Mutations in an antibody Fv designed against a Paramarasmius palmivorus ricin B lectin domain-containing protein

Target sequence: MPLPTQYYKVSNGGLFLALASETPNTPLSLQQDDGSSQMKWHTENQAGGAYYYLFSFYDGSTRKLGATVTTALAPDADVVGGTASKQWVITHAPGAASDIYSIVINGYAVTNNNGLVQLEAFDSTASSVPANQQWSFTKWQ

Starting Fv, with each chain numbered sequentially: VH: QVQLQQSGAELMKPGASVKISCKATGYNIGDRPLAWVKQRPGHGLEWIGEIDPRNGKTNYNEKFKGKATFTADTSSNTAYMQLSSLTSEDSAVYYCARITKRRKTMDYWGQGTTLTVSS VL: DIQMTQTTSSLSASLGDRVTISCRASQDIGLNLNWYQQKPDGTVKLLIYYALALFSGVPSRFSGSGSGTDYSLTISNLEQEDIATYFCQQGKDNPLTFGGGTKLEIK

All structures and binding outcomes below were predicted by computation, and none was measured.

Variant 1. Assessed VH lysine 101 to arginine, in CDR-H3; the binder was predicted to outperform the starting design. The lysine had made no steady contact, whereas the arginine formed a salt bridge with target Asp76, perhaps helped by its longer reach. VH Arg102 also gained a hydrogen bond to the backbone of target Pro75. This became the working design.

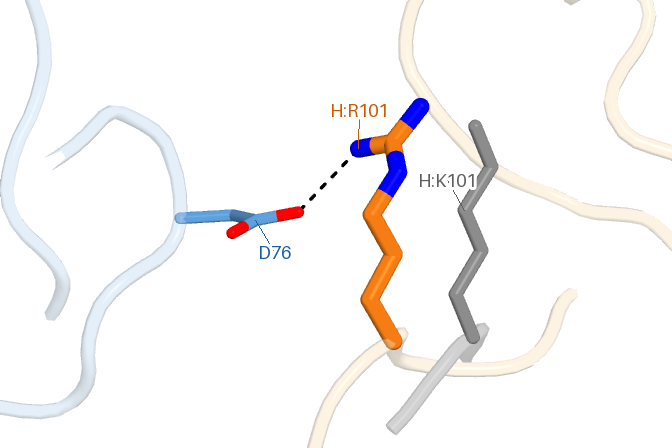
VH lysine 101 (gray) to arginine (orange), with target Asp76 (blue). The close-ups each come from a single predicted structure, whose polar contacts are dashed; the discussion ignores those that don't recur across predictions.

Variant 2. The annotation for VL tyrosine 49 to threonine, in the framework, was a large predicted drop in affinity. The tyrosine had packed against target Pro27 and Leu116 and hydrogen-bonded to the Leu28 backbone. With threonine, probably too short to span that surface, the complex could not be modelled reliably. Tyr49 stayed.

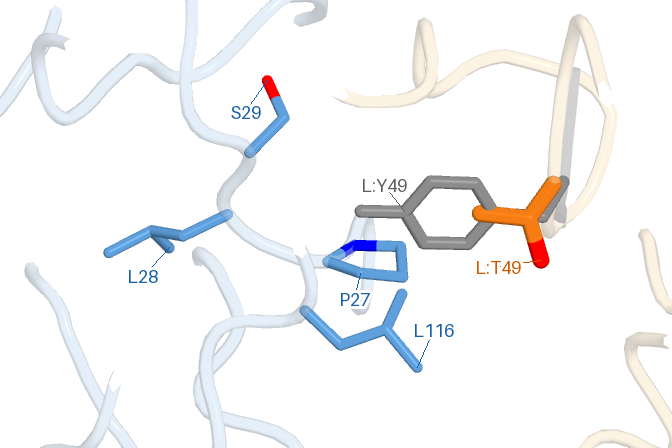
VL tyrosine 49 to threonine, with target Pro27, Leu28 and Leu116.

Variant 3. With VL serine 56 to threonine, in CDR-L2, predicted binding stayed put. Threonine preserved the serine's contact with target Gly115 and added a hydrogen bond to the Leu30 backbone. The extra bond brought no clear benefit, and serine was retained.

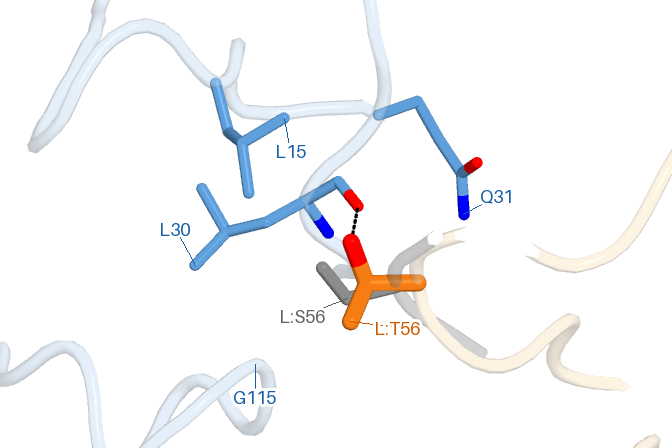
VL serine 56 to threonine, with target Leu30 and Gly115.

Variant 4. VH tyrosine 108 to threonine, in CDR-H3, was computed to be probably a neutral change. The tyrosine had lain against target Asn114 and bonded to its backbone; threonine still hydrogen-bonded to that residue. VH Arg98 shifted from target Asn114 to Asn113, and VH Asp107 met target Leu116, possibly offsetting the lost ring. The mutation was not kept.

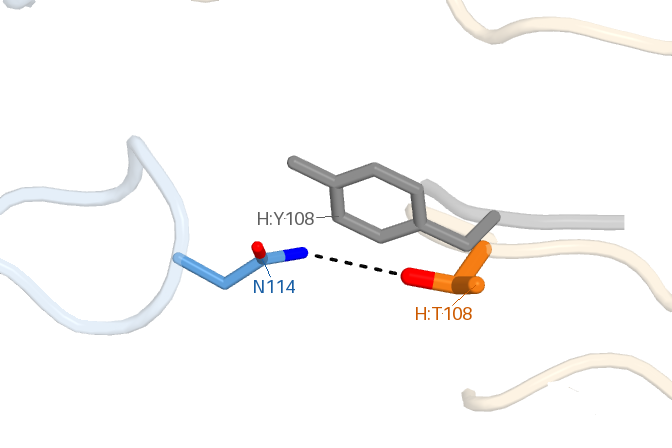
VH tyrosine 108 to threonine, with target Asn114.

Variant 5. Assessed VL tyrosine 49 to phenylalanine; the binder was predicted to perform like the working design. Removing the hydroxyl cost the bond to the target Leu28 backbone but preserved packing on Pro27 and Leu116. Together with variant 2, this suggested that the ring mattered more than the hydrogen bond. Tyrosine remained.

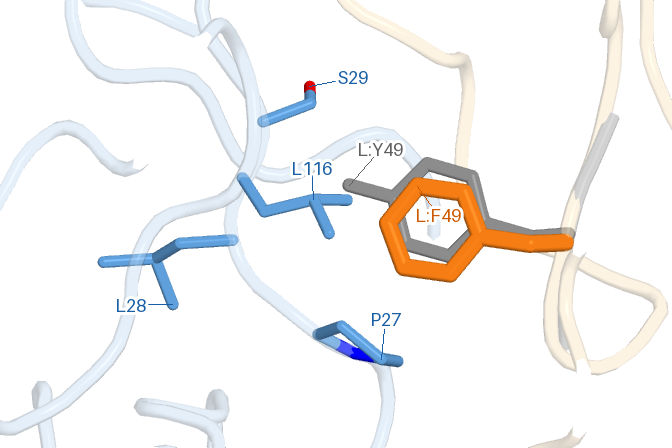
VL tyrosine 49 to phenylalanine, with target Pro27, Leu28 and Leu116.

Variant 6. The predicted annotation for VL leucine 31 to histidine, in CDR-L1, was affinity-enhancing. Both side chains only grazed target Thr23, so the contacts did not explain the gain. His31 joined the working design.

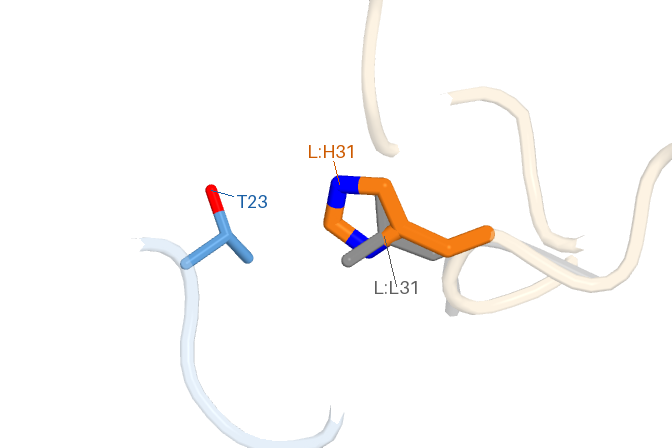
VL leucine 31 to histidine, with target Thr23.

Variant 7. On changing VL phenylalanine 55 to leucine, in CDR-L2, predicted binding went down sharply. The ring had rested on target Gly115 and Leu116, and the variant gave no dependable model of the complex. Leucine is also hydrophobic, so the flat shape or larger area of phenylalanine probably mattered. Phe55 stayed.

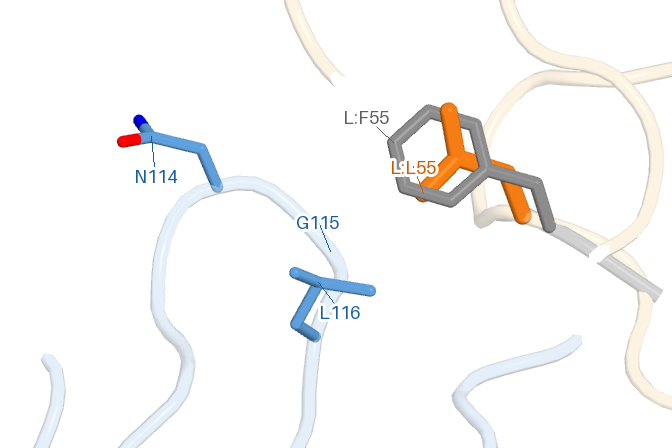
VL phenylalanine 55 to leucine, with target Gly115 and Leu116.

Variant 8. VH arginine 102 to glycine, in CDR-H3, with VL tyrosine 49 to histidine, was computed to be probably a much worse binder. No reliable binding arrangement emerged. Glycine removed a side chain that had paired with target Asp76 and contacted Pro75 and Ala77, while histidine offered target Pro27 and Leu116 a smaller, more polar ring. Their effects could not be separated, and neither was kept.

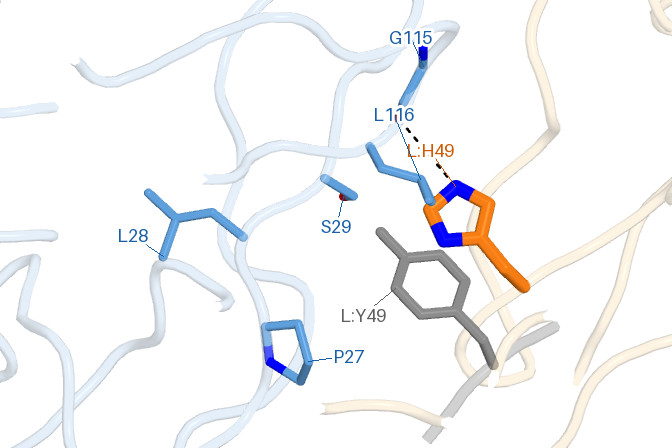
VL tyrosine 49 to histidine, with target Pro27, Leu28 and Leu116.

Variant 9. Assessed VL tyrosine 49 to tryptophan; the binder was predicted to fall far short of the working design. Tryptophan still covered target Pro27 and Leu116 and also reached Asp78, but lacked the bond to Leu28. VH Arg102 lost its salt bridge with target Asp76. Since phenylalanine had tolerated losing the Leu28 bond, excess bulk seemed the likelier cause. The mutation was dropped.

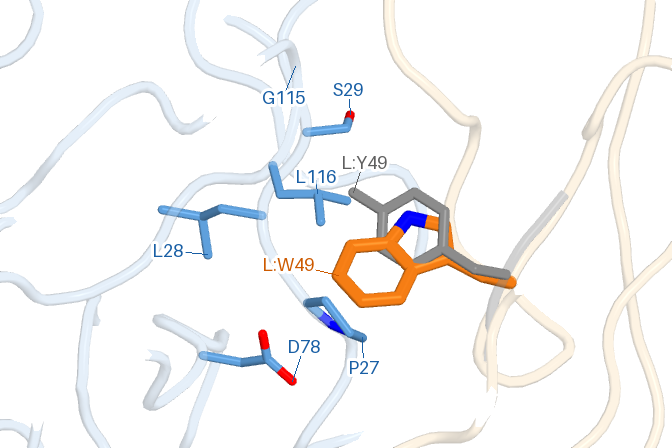
VL tyrosine 49 to tryptophan, with target Pro27, Asp78 and Leu116.

Variant 10. The annotation for VH arginine 98 to threonine, in CDR-H3, plus VL tyrosine 49 to arginine was strongly affinity-reducing in the prediction. The Fv could not be placed with confidence. VH Arg98 had packed against and hydrogen-bonded to target Asn114, and the new VL arginine substituted a flexible, charged chain for the ring on target Pro27 and Leu116. Either could have contributed, and both were discarded.

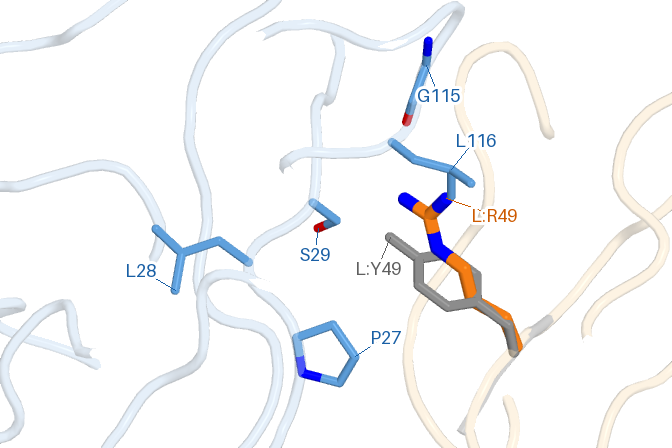
VL tyrosine 49 to arginine, overlaid on the earlier design's pose, with target Pro27 and Leu116.

Variant 11. For VH arginine 98 to isoleucine together with VL tyrosine 49 to threonine, expected binding fell steeply. Again the modelled complex was unreliable. Isoleucine's side chain could not hydrogen-bond to target Asn114, but VL Thr49 alone had already caused a large predicted loss, so the role of VH Arg98 remained unresolved. Neither was carried forward.

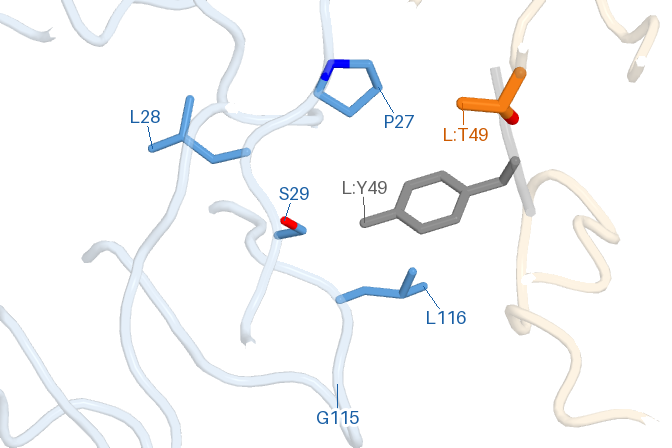
VL tyrosine 49 to threonine, with target Pro27, Leu28 and Leu116.

Variant 12. VH arginine 102 to isoleucine was probably neutral, by prediction. The arginine's salt bridge and backbone hydrogen bonds gave way to glancing contacts with target Asp76 and Ala77. VH Arg32, in CDR-H1, formed a new salt bridge with Asp76 and may have compensated. Arg102 stayed, though it appeared replaceable.

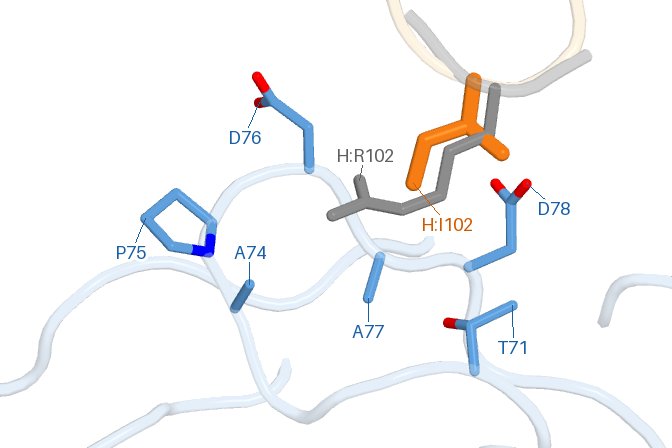
VH arginine 102 to isoleucine, with target Pro75, Asp76 and Ala77.

Variant 13. Assessed VL leucine 52 to phenylalanine, in CDR-L2; the binder was predicted to surpass the working design. The ring kept leucine's contacts with target Ser21 and Thr23 and extended to Thr26. Broader coverage of this loop apparently outweighed a lost hydrogen bond between the VL Leu54 backbone and target Gln31. Phe52 was carried forward.

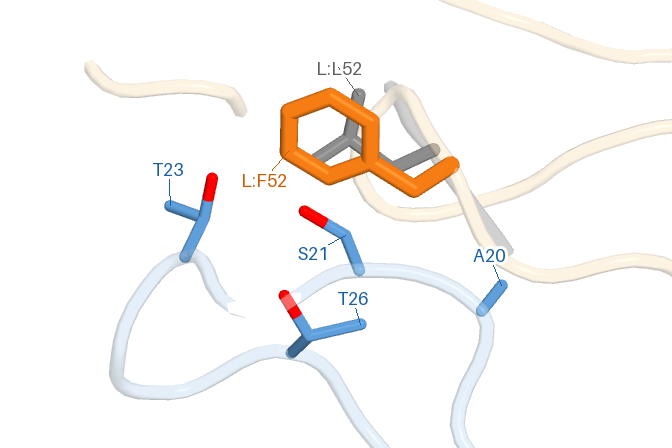
VL leucine 52 to phenylalanine, with target Ser21, Thr23 and Thr26.

Variant 14. The predicted annotation for VL phenylalanine 52 to proline was affinity-reducing. Proline held target Ser21 but lost Thr23 and Thr26, although VL His31 now packed on Thr23. This fitted a preference for wider coverage, though proline's backbone constraint might also have counted. Phe52 remained.

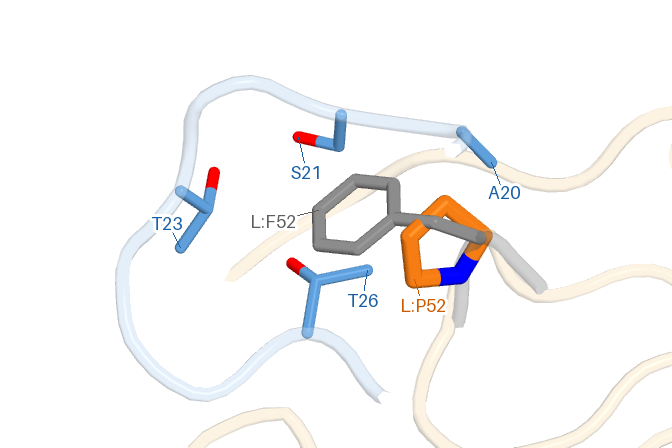
VL phenylalanine 52 to proline, with target Ser21, Thr23 and Thr26.

Variant 15. With VH threonine 105 to arginine, in CDR-H3, predicted binding held level. Threonine had lacked any steady contact; arginine formed a salt bridge with target Asp78 and lay against Leu116. VL Leu54 regained its bond to target Gln31, but VH Arg103 lost packing on target Pro27 and Asp78, so gains and losses may have cancelled. The working design was unchanged.

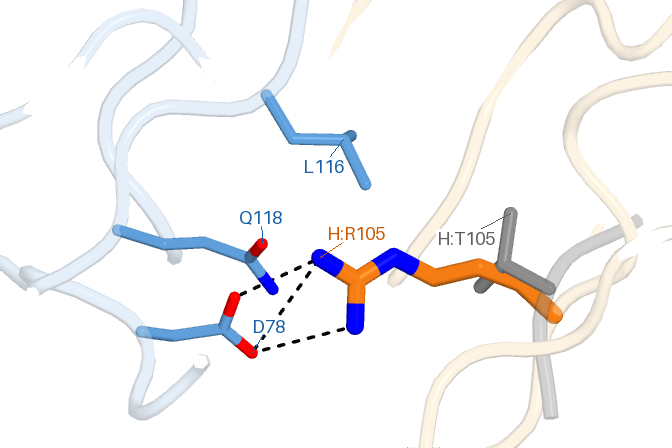
VH threonine 105 to arginine, with target Asp78 and Leu116.

Variant 16. VH threonine 105 to arginine plus VH aspartate 107 to tyrosine, both in CDR-H3, was computed to be probably a better binder. Arg105 made the same contacts as in variant 15, at the same cost to VH Arg103. Tyr107 packed on target Leu116, which the aspartate had only brushed, and VL His31 packed on target Thr23. Since Arg105 alone was neutral, the gain pointed to the ring suiting nonpolar Leu116 better than a carboxylate, although Tyr107 was never tested without Arg105. Both were kept.

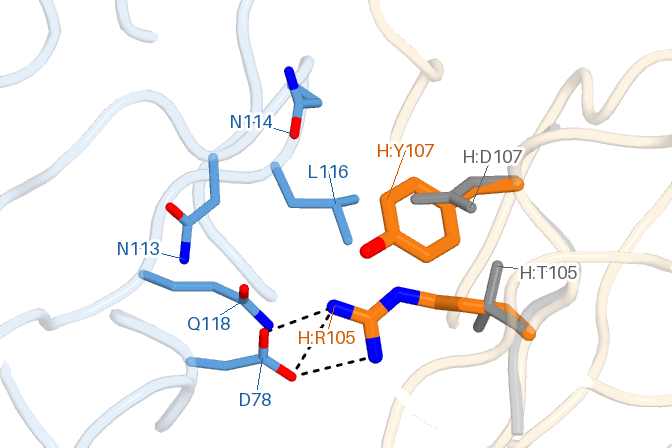
VH threonine 105 to arginine and aspartate 107 to tyrosine, with target Asp78 and Leu116.

Variant 17. Assessed VL glycine 91 to alanine, in CDR-L3; the binder was predicted to match the working design. Neither residue steadily touched the target. VL Tyr49 lost its bond to the target Leu28 backbone, again without evident cost. Glycine was retained.

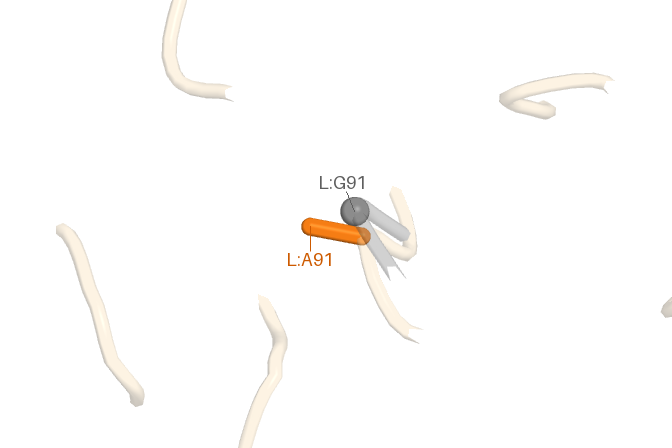
VL glycine 91 to alanine, with no target residue near enough to draw.

The best design overall was variant 16, carrying VH Arg101, Arg105 and Tyr107 with VL His31 and Phe52. Its interface was modelled confidently, and it was predicted to bind far better than the starting Fv.

Final sequence: VH: QVQLQQSGAELMKPGASVKISCKATGYNIGDRPLAWVKQRPGHGLEWIGEIDPRNGKTNYNEKFKGKATFTADTSSNTAYMQLSSLTSEDSAVYYCARITRRRKRMYYWGQGTTLTVSS VL: DIQMTQTTSSLSASLGDRVTISCRASQDIGHNLNWYQQKPDGTVKLLIYYAFALFSGVPSRFSGSGSGTDYSLTISNLEQEDIATYFCQQGKDNPLTFGGGTKLEIK

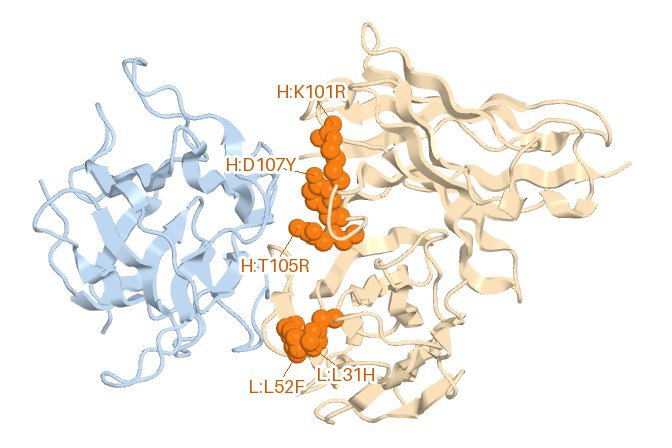
The final complex, with the target pale blue, the binder pale orange and the mutated side chains as orange spheres.

The predictions favored aromatic packing on target Pro27, Gly115 and Leu116. VL position 49 needed a six-membered ring, tyrosine or phenylalanine, and VL position 55 preferred phenylalanine to leucine. VH Tyr107, alongside Arg105, added to the cover over target Leu116, while VL Phe52 spanned target Ser21, Thr23 and Thr26. Histidine was favored at VL position 31 for unclear reasons.

Around the target's acidic residues, the models favored arginine, most clearly at VH position 101 facing Asp76. VH Arg102 shared that aspartate, VH Arg103 and Arg105 paired with target Asp78, and VH Arg32 reached target Glu120. Hydrogen-bonding side chains at VH positions 98 and 108 held target Asn114, with threonine tolerated at 108. An extra salt bridge or hydrogen bond did not always improve predicted binding. The mutations to avoid, by these predictions, were threonine or tryptophan at VL position 49, leucine at VL position 55 and proline at VL position 52.